The target was a helix-turn-helix transcriptional regulator.

Target sequence: MVFDLMELKLQRVKNGYTQKDMGKLLEISPSTYNKKENGETKISIEEFANIIDIFGLKDANIFFKQSVDKKQQKKGEI

Starting antibody Fv, numbered sequentially along each chain: VH: EVQLQQSGPELVKPGASVKMSCKASGYDFSLYIIHWNKQSHGKSLEWIGYIMAINGNTGYNHKFKGKATLTVDKSSSTAYMDVRTLTSEDSAVYYCGRQGFSALDYWGQGTTLTVSS VL: DVLMTQTPLSLPVSLGDQASISCRSSQTLFLLEGVNLLEWYLQKPGQSPKLLIYKASKRFSGVPDRFSGSGSGTDFTLKISRVEAEDLGVYYCFQSYAYPLTFGGGTKLEIK

Predicted complex (target, then binder):
């Protein structure tokens, strides 16, 4: 499975959070968050759990692609 | 210092509605999710629902859908819960809690609701 | 709904004893690699609940290290290595894995 950084950005924007807001919630600088969202640095499993929580989500699957396209596959199966 | 200050005790008649408040201070209210929980006397806690302060989006326990309504006022840093069509089964202490890192890290002091028949 | 079952219902102890509280869930709380969405709260008499442990094993800020959480999947344990008078009250486990969020029935820690 591959983490879908585009879905992360879409969820952030959809909910109305800025990258600065995300940094505040995750206790990291806005610059550090930006690098994670752009794929320049890794998102840890614990950070991922916290991110799901920020958006009030309990379905982690929207953030993961399988070897093909999990986002596209999930959309087709809903 | 993070604080959630809840409104005072309520004594109401069956069939009425009540709106209780949860005023936040010491943090950026708009960034955090607020949860509401019910504790009947001598019993465990029941989760009622959440509200995202940033956009007003809610999620409800099916047991409380149509019974409780959650709202926020960002300008006053206050979350509200309206409980309608009250019965004696609604008598309980109601808590608000802030969600941090998957858990309710700060809780209000509780609002006692007594529905007298 | 995820059913959370705590045992024992009541746990009488002497001060200085070790205490152990069990919580079982009706479905897995395992999110991903090493992350389980289970919390422990303590409610002292007349007070609101306070967070002790999150993600099954992480102590919240200010929680003494005599409290430890363990477990994965469906079986979880809270241990208190040396019970102090301030530890008395009702302990609740809570799952944050699936809506609706649910609490265990509570375990009352009390003096023999």
């Amino acid at each position: 499975m591959v983490f879908d950084l585009m879905e992360l950005k879409l969820q952030r924007v959809k909910n109305g959070y800025t990258q600065k807001d995300m940094g505040k919630l995750l206790e990291i600088s806005p610059s550090t968050y930006n690098k994670k969202e752009n794929g320049e640095t890794k998102i840890s499993i614990e950070e991922f759990a916290n991110i799901i929580d920020i958006f009030g989500l309990k379905d982690a699957n929207i953030f993961f692609k399988q070897s093909v396209d999990k986002k596209q596959q999930k959309k087709g199966e809903i | 210092e993070v604080q959630l200050q809840q409104s005072g005790p309520e004594l109401v008649k069956p069939g009425a509605s009540v709106k209780m408040s949860c005023k936040a201070s010491g943090y950026d209210f708009s960034l955090y999710i607020i949860h509401w929980n019910k504790q009947s006397h001598g019993k465990s806690l029941e989760w009622i629902g959440y509200i995202m302060a940033i956009n007003g989006n809610t999620g409800y326990n099916h047991k409380f859908k149509g019974k409780a309504t959650l709202t926020v006022d960002k300008s006053s840093s206050t979350a509200y819960m309206d409980v309608r069509t009250l019965t004696s089964e609604d008598s309980a202490v109601y808590y608000c809690g802030r969600q941090g890192f998957s858990a309710l890290d700060y809780w209000g002091q509780g609002t006692t609701l007594t529905v007298s028949s | 709904d995820v059913l959370m079952t705590q045992t024992p219902l009541s746990l009488p102890v002497s001060l200085g004893d070790q205490a152990s509280i069990s919580c079982r869930s009706s479905q897995t709380l395992f999110l991903l690699e090493g992350v389980n969405l289970l919390e422990w709260y303590l409610q002292k008499p007349g007070q609101s609940p306070k967070l002790l442990i999150y993600k099954a094993s992480k102590r919240f800020s200010g929680v003494p290290d005599r409290f430890s959480g363990s477990g994965s999947g469906t079986d979880f344990t809270l241990k208190i290595s040396r019970v102090e008078a301030e530890d008395l009250g009702v302990y609740y486990c809570f799952q944050s894995y699936a809506y609706p969020l649910t609490f265990g029935g509570g375990t009352k820690l009390e003096i023999k």

Every structure and binding effect described here was predicted by computation rather than measured.

## Mutant 1: VL Tyr99Trp

Following VL Tyr99Trp, the Fv was predicted to bind less tightly than the parent sequence, which was retained. This CDR-L3 tyrosine hydrogen-bonded to the backbone of target Gly56 and lay against Gly56 and Lys58. The tryptophan could not be placed reliably, but losing the hydroxyl and enlarging the ring may both have spoiled that fit.

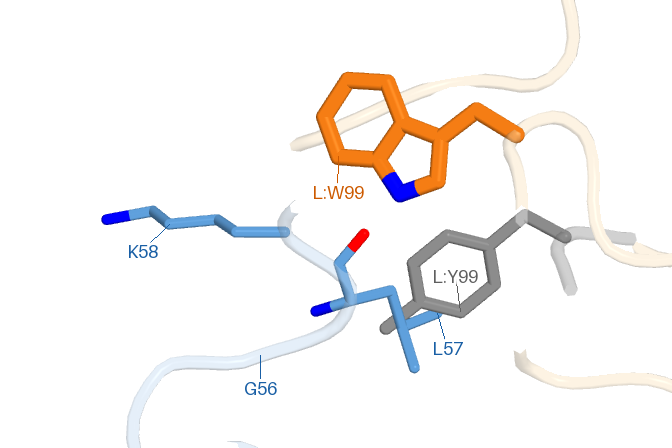
VL Tyr99Trp beside target Gly56, Leu57 and Lys58, with the old side chain gray, the new one orange and target residues blue. Dashes in these pictures mark polar contacts in a single prediction; only those that persist from model to model count as bonds in the text.

## Mutant 2: VH Tyr32Asn/VH Phe101Leu/VL Ser96Arg

With VH Tyr32Asn/VH Phe101Leu/VL Ser96Arg, the mutant ranked alongside the parent sequence in predicted binding and was not adopted. In CDR-H1, Asn32 only grazed target Leu25, where tyrosine had packed. In CDR-H3, Leu101 still met target Glu27 and Asn50 and added Leu26. In CDR-L3, Arg96 kept the backbone hydrogen bond to target Lys58 and gained a salt bridge with Asp53, but brought positive charge near that lysine.

Elsewhere, VH Leu31 stopped packing against target Tyr17, and VH Ser102 lost its backbone hydrogen bond to target Asp53. Gains and losses plausibly cancelled.

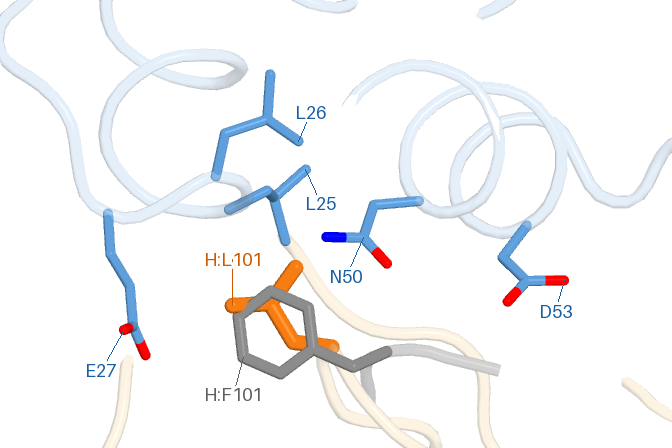
VH Phe101Leu with target Leu25, Leu26, Glu27, Asn50 and Asp53.

## Mutant 3: VH Tyr50Leu

The predicted effect of VH Tyr50Leu on binding was negative, so tyrosine stayed. This CDR-H2 residue had only brushed target Gly56, and the leucine's position was uncertain, so the contacts did not explain the loss. The ring may have supported neighbouring loops.

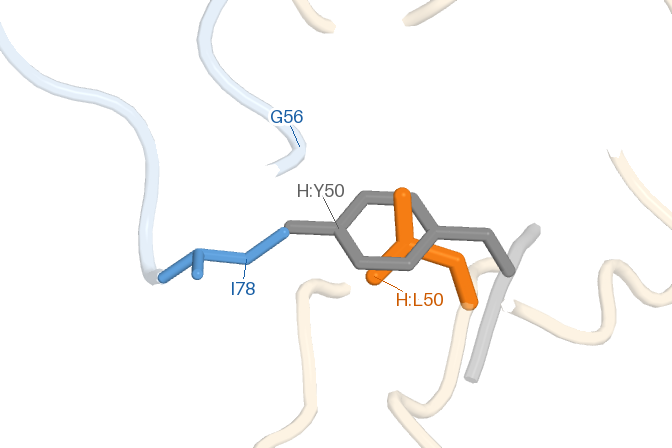
VH Tyr50Leu with target Gly56 and Ile78.

## Mutant 4: VL Tyr99Ala

VL Tyr99Ala in CDR-L3 greatly weakened predicted binding and was discarded. No dependable bound structure emerged, but alanine has neither a hydroxyl for the backbone of target Gly56 nor a ring to cover Lys58. Since tryptophan also fared worse, the site appeared to favor tyrosine's particular size and chemistry.

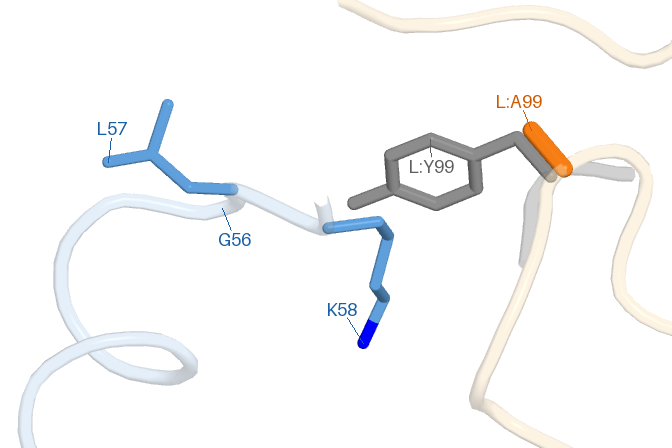
VL Tyr99Ala, overlaid on the parent's pose, with target Gly56, Leu57 and Lys58.

## Mutant 5: VH Leu31Phe/Ile33Tyr

Following VH Leu31Phe/Ile33Tyr, the Fv was expected to bind far less tightly, and the parent sequence stood. In CDR-H1, Leu31 had nestled among target Tyr17, Asp21, Lys24 and Leu25, with its backbone hydrogen-bonded to Tyr17. VH Ile33 had lightly touched target Asp53, Ile54 and Gly56. Neither new ring was modelled with confidence. Crowding was a plausible cause, though neither substitution could be blamed individually.

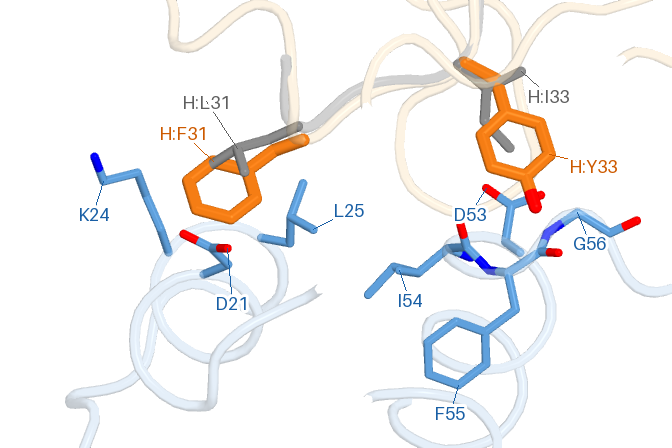
VH Leu31Phe/Ile33Tyr, overlaid on the parent's pose, with target Asp21, Lys24, Leu25 and Asp53 through Gly56.

## Mutant 6: VH Ile54Pro/VH Asn55Asp/VL Tyr99Phe

With VH Ile54Pro/VH Asn55Asp/VL Tyr99Phe, the mutant ranked far below the parent sequence in predicted binding and was dropped. In CDR-H2, Ile54 had rested on target Tyr17, while VH Asn55 hydrogen-bonded to the side chain and backbone of target Asn15.

The new contacts were unresolved, and any of the substitutions could have contributed. Proline restricts the backbone, aspartate lacks asparagine's hydrogen-bond donor, and phenylalanine in CDR-L3 lacks the hydroxyl that had reached target Gly56.

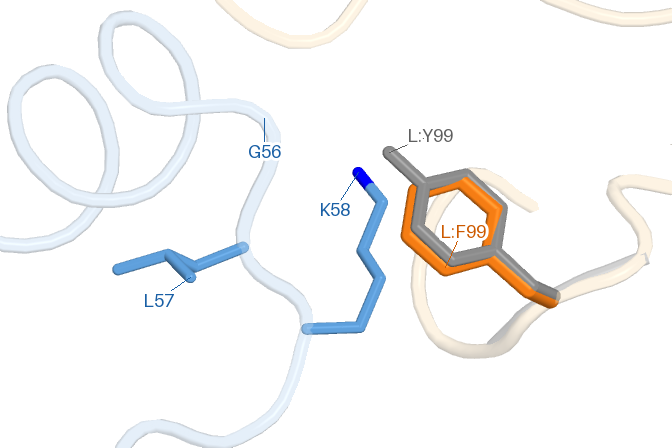
VL Tyr99Phe, overlaid on the parent's pose, with target Gly56, Leu57 and Lys58.

## Mutant 7: VH Asn55Thr/Gly100Tyr

The computed effect of VH Asn55Thr/Gly100Tyr on binding was strongly negative, and neither substitution was kept. Without a trustworthy bound model, the cause remained open. The shorter, branched threonine may have missed asparagine's hydrogen bonds to target Asn15. Alternatively, tyrosine may have fitted poorly in CDR-H3, where Gly100 had only skimmed target Asp53.

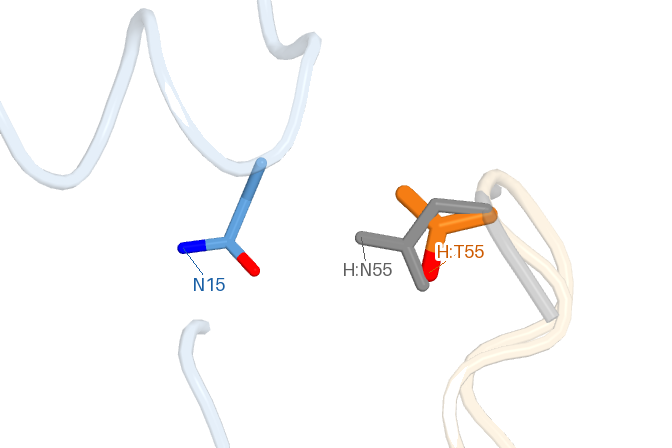
VH Asn55Thr, overlaid on the parent's pose, with target Asn15.

## Mutant 8: VL Tyr97Phe/Leu101Ile

VL Tyr97Phe/Leu101Ile in CDR-L3 left predicted binding about as it was, so the parent sequence remained. Both original residues made only glancing contact with target Lys58. Phenylalanine did likewise, isoleucine made no consistent contact, and VH Ser102 gained a hydrogen bond to target Asp53. These conservative substitutions were probably tolerated because neither side chain supplied much of the interface.

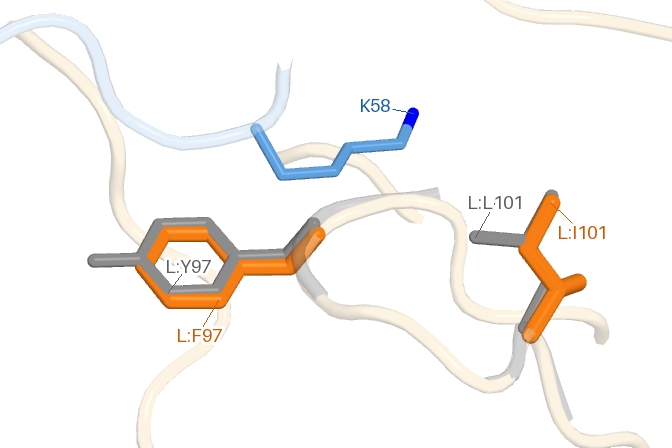
VL Tyr97Phe/Leu101Ile with target Lys58.

## Mutant 9: VH Phe101Arg/VL Val35Ile/VL Tyr97Phe

Following VH Phe101Arg/VL Val35Ile/VL Tyr97Phe, the Fv was predicted to bind more tightly and became the parent sequence. In CDR-H3, a ring lying against target Glu27 and Asn50 gave way to an arginine salt-bridged to Glu27, a natural match for an acidic surface. In CDR-L1, the larger Ile35 kept valine's contact with target Ile45 and also reached Ala49. VL Phe97 still just brushed target Lys58.

The charge pairing and added hydrophobic contact were the likeliest contributors, although neither was tested alone.

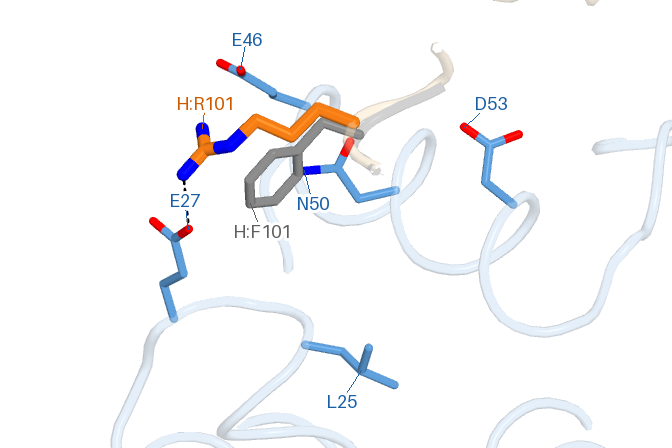
VH Phe101Arg with target Leu25, Glu27, Glu46, Asn50 and Asp53.

## Mutant 10: VH Met52Gln

With VH Met52Gln, predicted binding was about level with the parent sequence, and methionine stayed. In CDR-H2, it had packed against target Asn15, Tyr17 and Phe55. Glutamine instead hydrogen-bonded to Asn15 and the Phe55 backbone, while VH Ser102 lost its backbone hydrogen bond to target Asp53. It looked like an even exchange of packing for polar contacts.

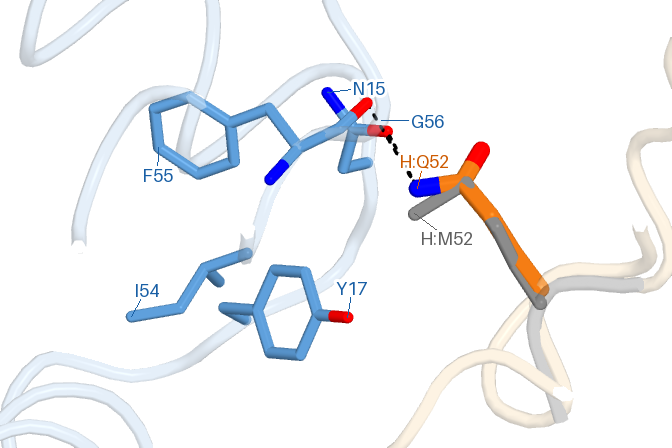
VH Met52Gln with target Asn15, Tyr17 and Phe55.

## Mutant 11: VL Lys58Asn/Phe97Tyr

The predicted effect of VL Lys58Asn/Phe97Tyr on binding was roughly neutral, and the pair was not carried forward. VL Lys58, in CDR-L2, had formed a salt bridge with target Glu46, whereas asparagine found no lasting partner. The restored CDR-L3 tyrosine grazed the target's own Lys58, as phenylalanine had. The lost bridge apparently mattered little, as is common when water competes for the charges.

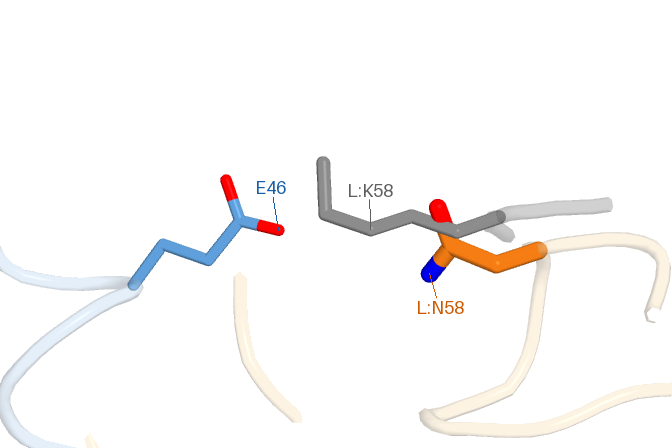
VL Lys58Asn with target Glu46.

## Mutant 12: VH Gln99Asn/VL Phe97Val

VH Gln99Asn/VL Phe97Val greatly strengthened predicted binding, and both substitutions entered the parent sequence. In CDR-H3, Gln99 had hydrogen-bonded to the backbone of target Asp53, while the shorter asparagine engaged its side chain. In CDR-L3, valine touched target Lys58 as faintly as phenylalanine had. New packing also appeared between VH Ser102 and target Asp53, and between VL Leu32 and target Ala49.

An amide is a good donor to a carboxylate, and smaller side chains may have let the loops settle closer. The credit could not be divided between the substitutions.

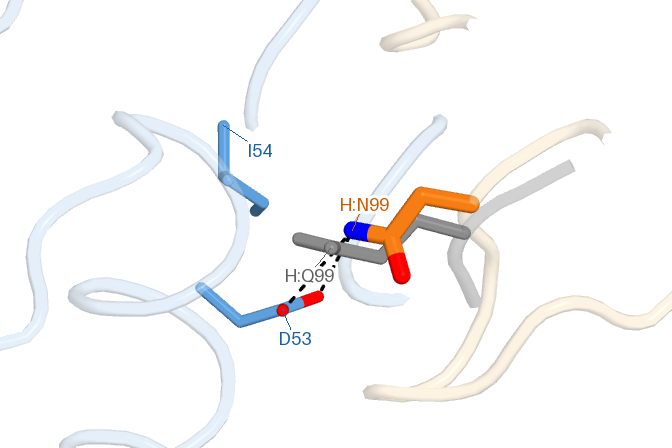
VH Gln99Asn with target Asp53 and Ile54.

## Mutant 13: VH Ile34Met/Met52Gln

Following VH Ile34Met/Met52Gln, the Fv was predicted to bind far less tightly, so the pair was rejected. VH Gln52 again replaced methionine's packing with hydrogen bonds to target Asn15 and the Phe55 backbone, and VH Ser102 gained a hydrogen bond to target Asn50. Position 34 in CDR-H1 had no persistent target contact before or after.

These contacts did not explain the drop. Since Met52Gln alone had been neutral, Met34 may have disturbed the loop's support, or glutamine may have suited the newer parent sequence less well.

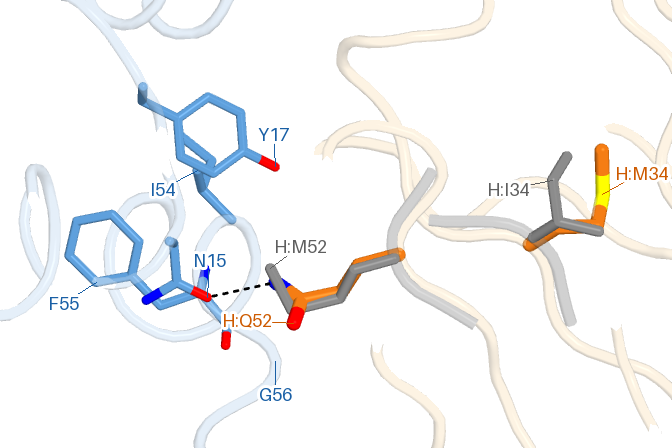
VH Ile34Met/Met52Gln with target Asn15, Tyr17 and Phe55.

## Mutant 14: VH Gly100His

With VH Gly100His, the mutant ranked above the parent sequence in predicted binding and replaced it. This CDR-H3 glycine had no stable target contact by then, while histidine lightly touched target Leu25, Glu27 and Asp53. VH Arg101 gained a backbone hydrogen bond to target Asp53, although VH Ser102 stopped packing there.

The benefit may therefore have come from a shift in loop shape. Position 100 evidently could accept a side chain, though this did not settle tyrosine's role in mutant 7.

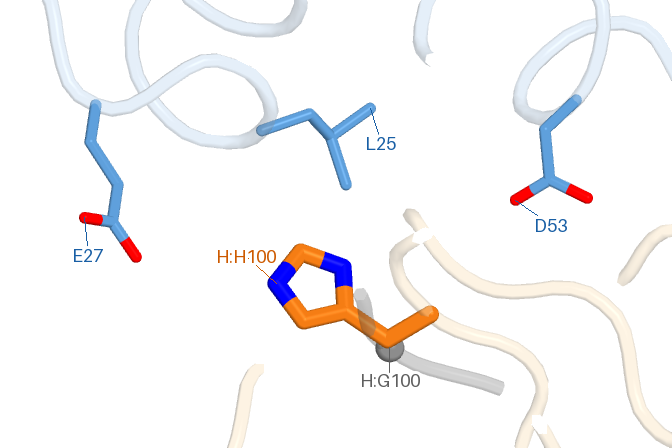
VH Gly100His with target Leu25, Glu27 and Asp53.

## Mutant 15: VL Leu32Ile/Glu33Trp

The computed effect of VL Leu32Ile/Glu33Trp on binding was about neutral, leaving the parent sequence unchanged. In CDR-L1, Leu32 had covered target Ile45, Phe48 and Ala49, whereas isoleucine met Phe48, Phe64 and Ile78. VL Trp33 leaned on target Ile45, which glutamate had scarcely reached. Hydrophobic contact seemed to have been redistributed without a net gain.

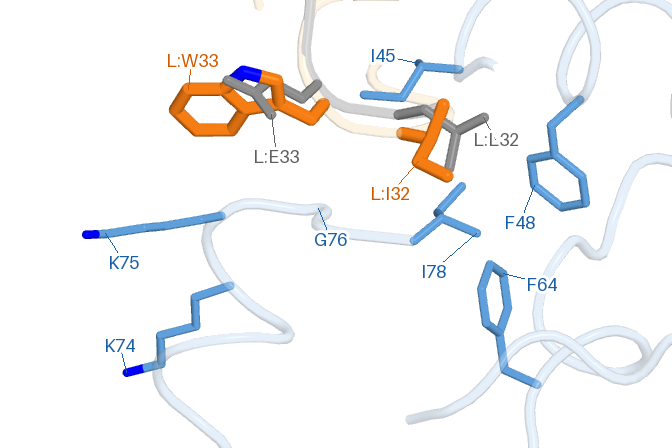
VL Leu32Ile/Glu33Trp with target Ile45, Phe48, Phe64 and Ile78.

## The resulting design

Mutant 14 was the best overall, with predicted binding far better than the start and a confidently modelled interface. It carried VH Gln99Asn/Gly100His/Phe101Arg and VL Val35Ile/Tyr97Val.

Final sequence: VH: EVQLQQSGPELVKPGASVKMSCKASGYDFSLYIIHWNKQSHGKSLEWIGYIMAINGNTGYNHKFKGKATLTVDKSSSTAYMDVRTLTSEDSAVYYCGRNHRSALDYWGQGTTLTVSS VL: DVLMTQTPLSLPVSLGDQASISCRSSQTLFLLEGINLLEWYLQKPGQSPKLLIYKASKRFSGVPDRFSGSGSGTDFTLKISRVEAEDLGVYYCFQSVAYPLTFGGGTKLEIK

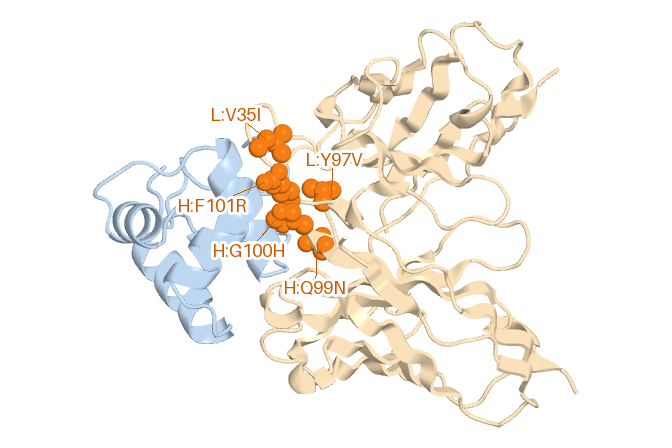
The whole final complex, with the target pale blue, the binder pale orange and side chains that differ from the start as orange spheres.

The predictions favored a polar CDR-H3 against the target's acidic residues: VH Arg101 paired with target Glu27, and VH Asn99 and the loop backbone hydrogen-bonded to target Asp53. Histidine at VH 100 was the only gain isolated by a single substitution. The hydrophobic patch at target Ile45, Phe48 and Ala49 suited aliphatic side chains at VL 31, 32 and 35, with VL Lys55 engaging nearby target Glu46 and Asn50.

The favored designs also kept VL Tyr99 against target Gly56 and Lys58, nonpolar VH Leu31, Met52 and Ile54 around target Tyr17, the VH Asn55 amide at target Asn15, and VH Asp28 opposite target Lys24. The VL Lys58 salt bridge appeared dispensable.

The predictions argued against tryptophan or alanine at VL 99 and leucine at VH 50. They also disfavored combinations that put aromatics at VH 31 and 33, replaced VH Asn55, or joined VH Ile34Met with Met52Gln.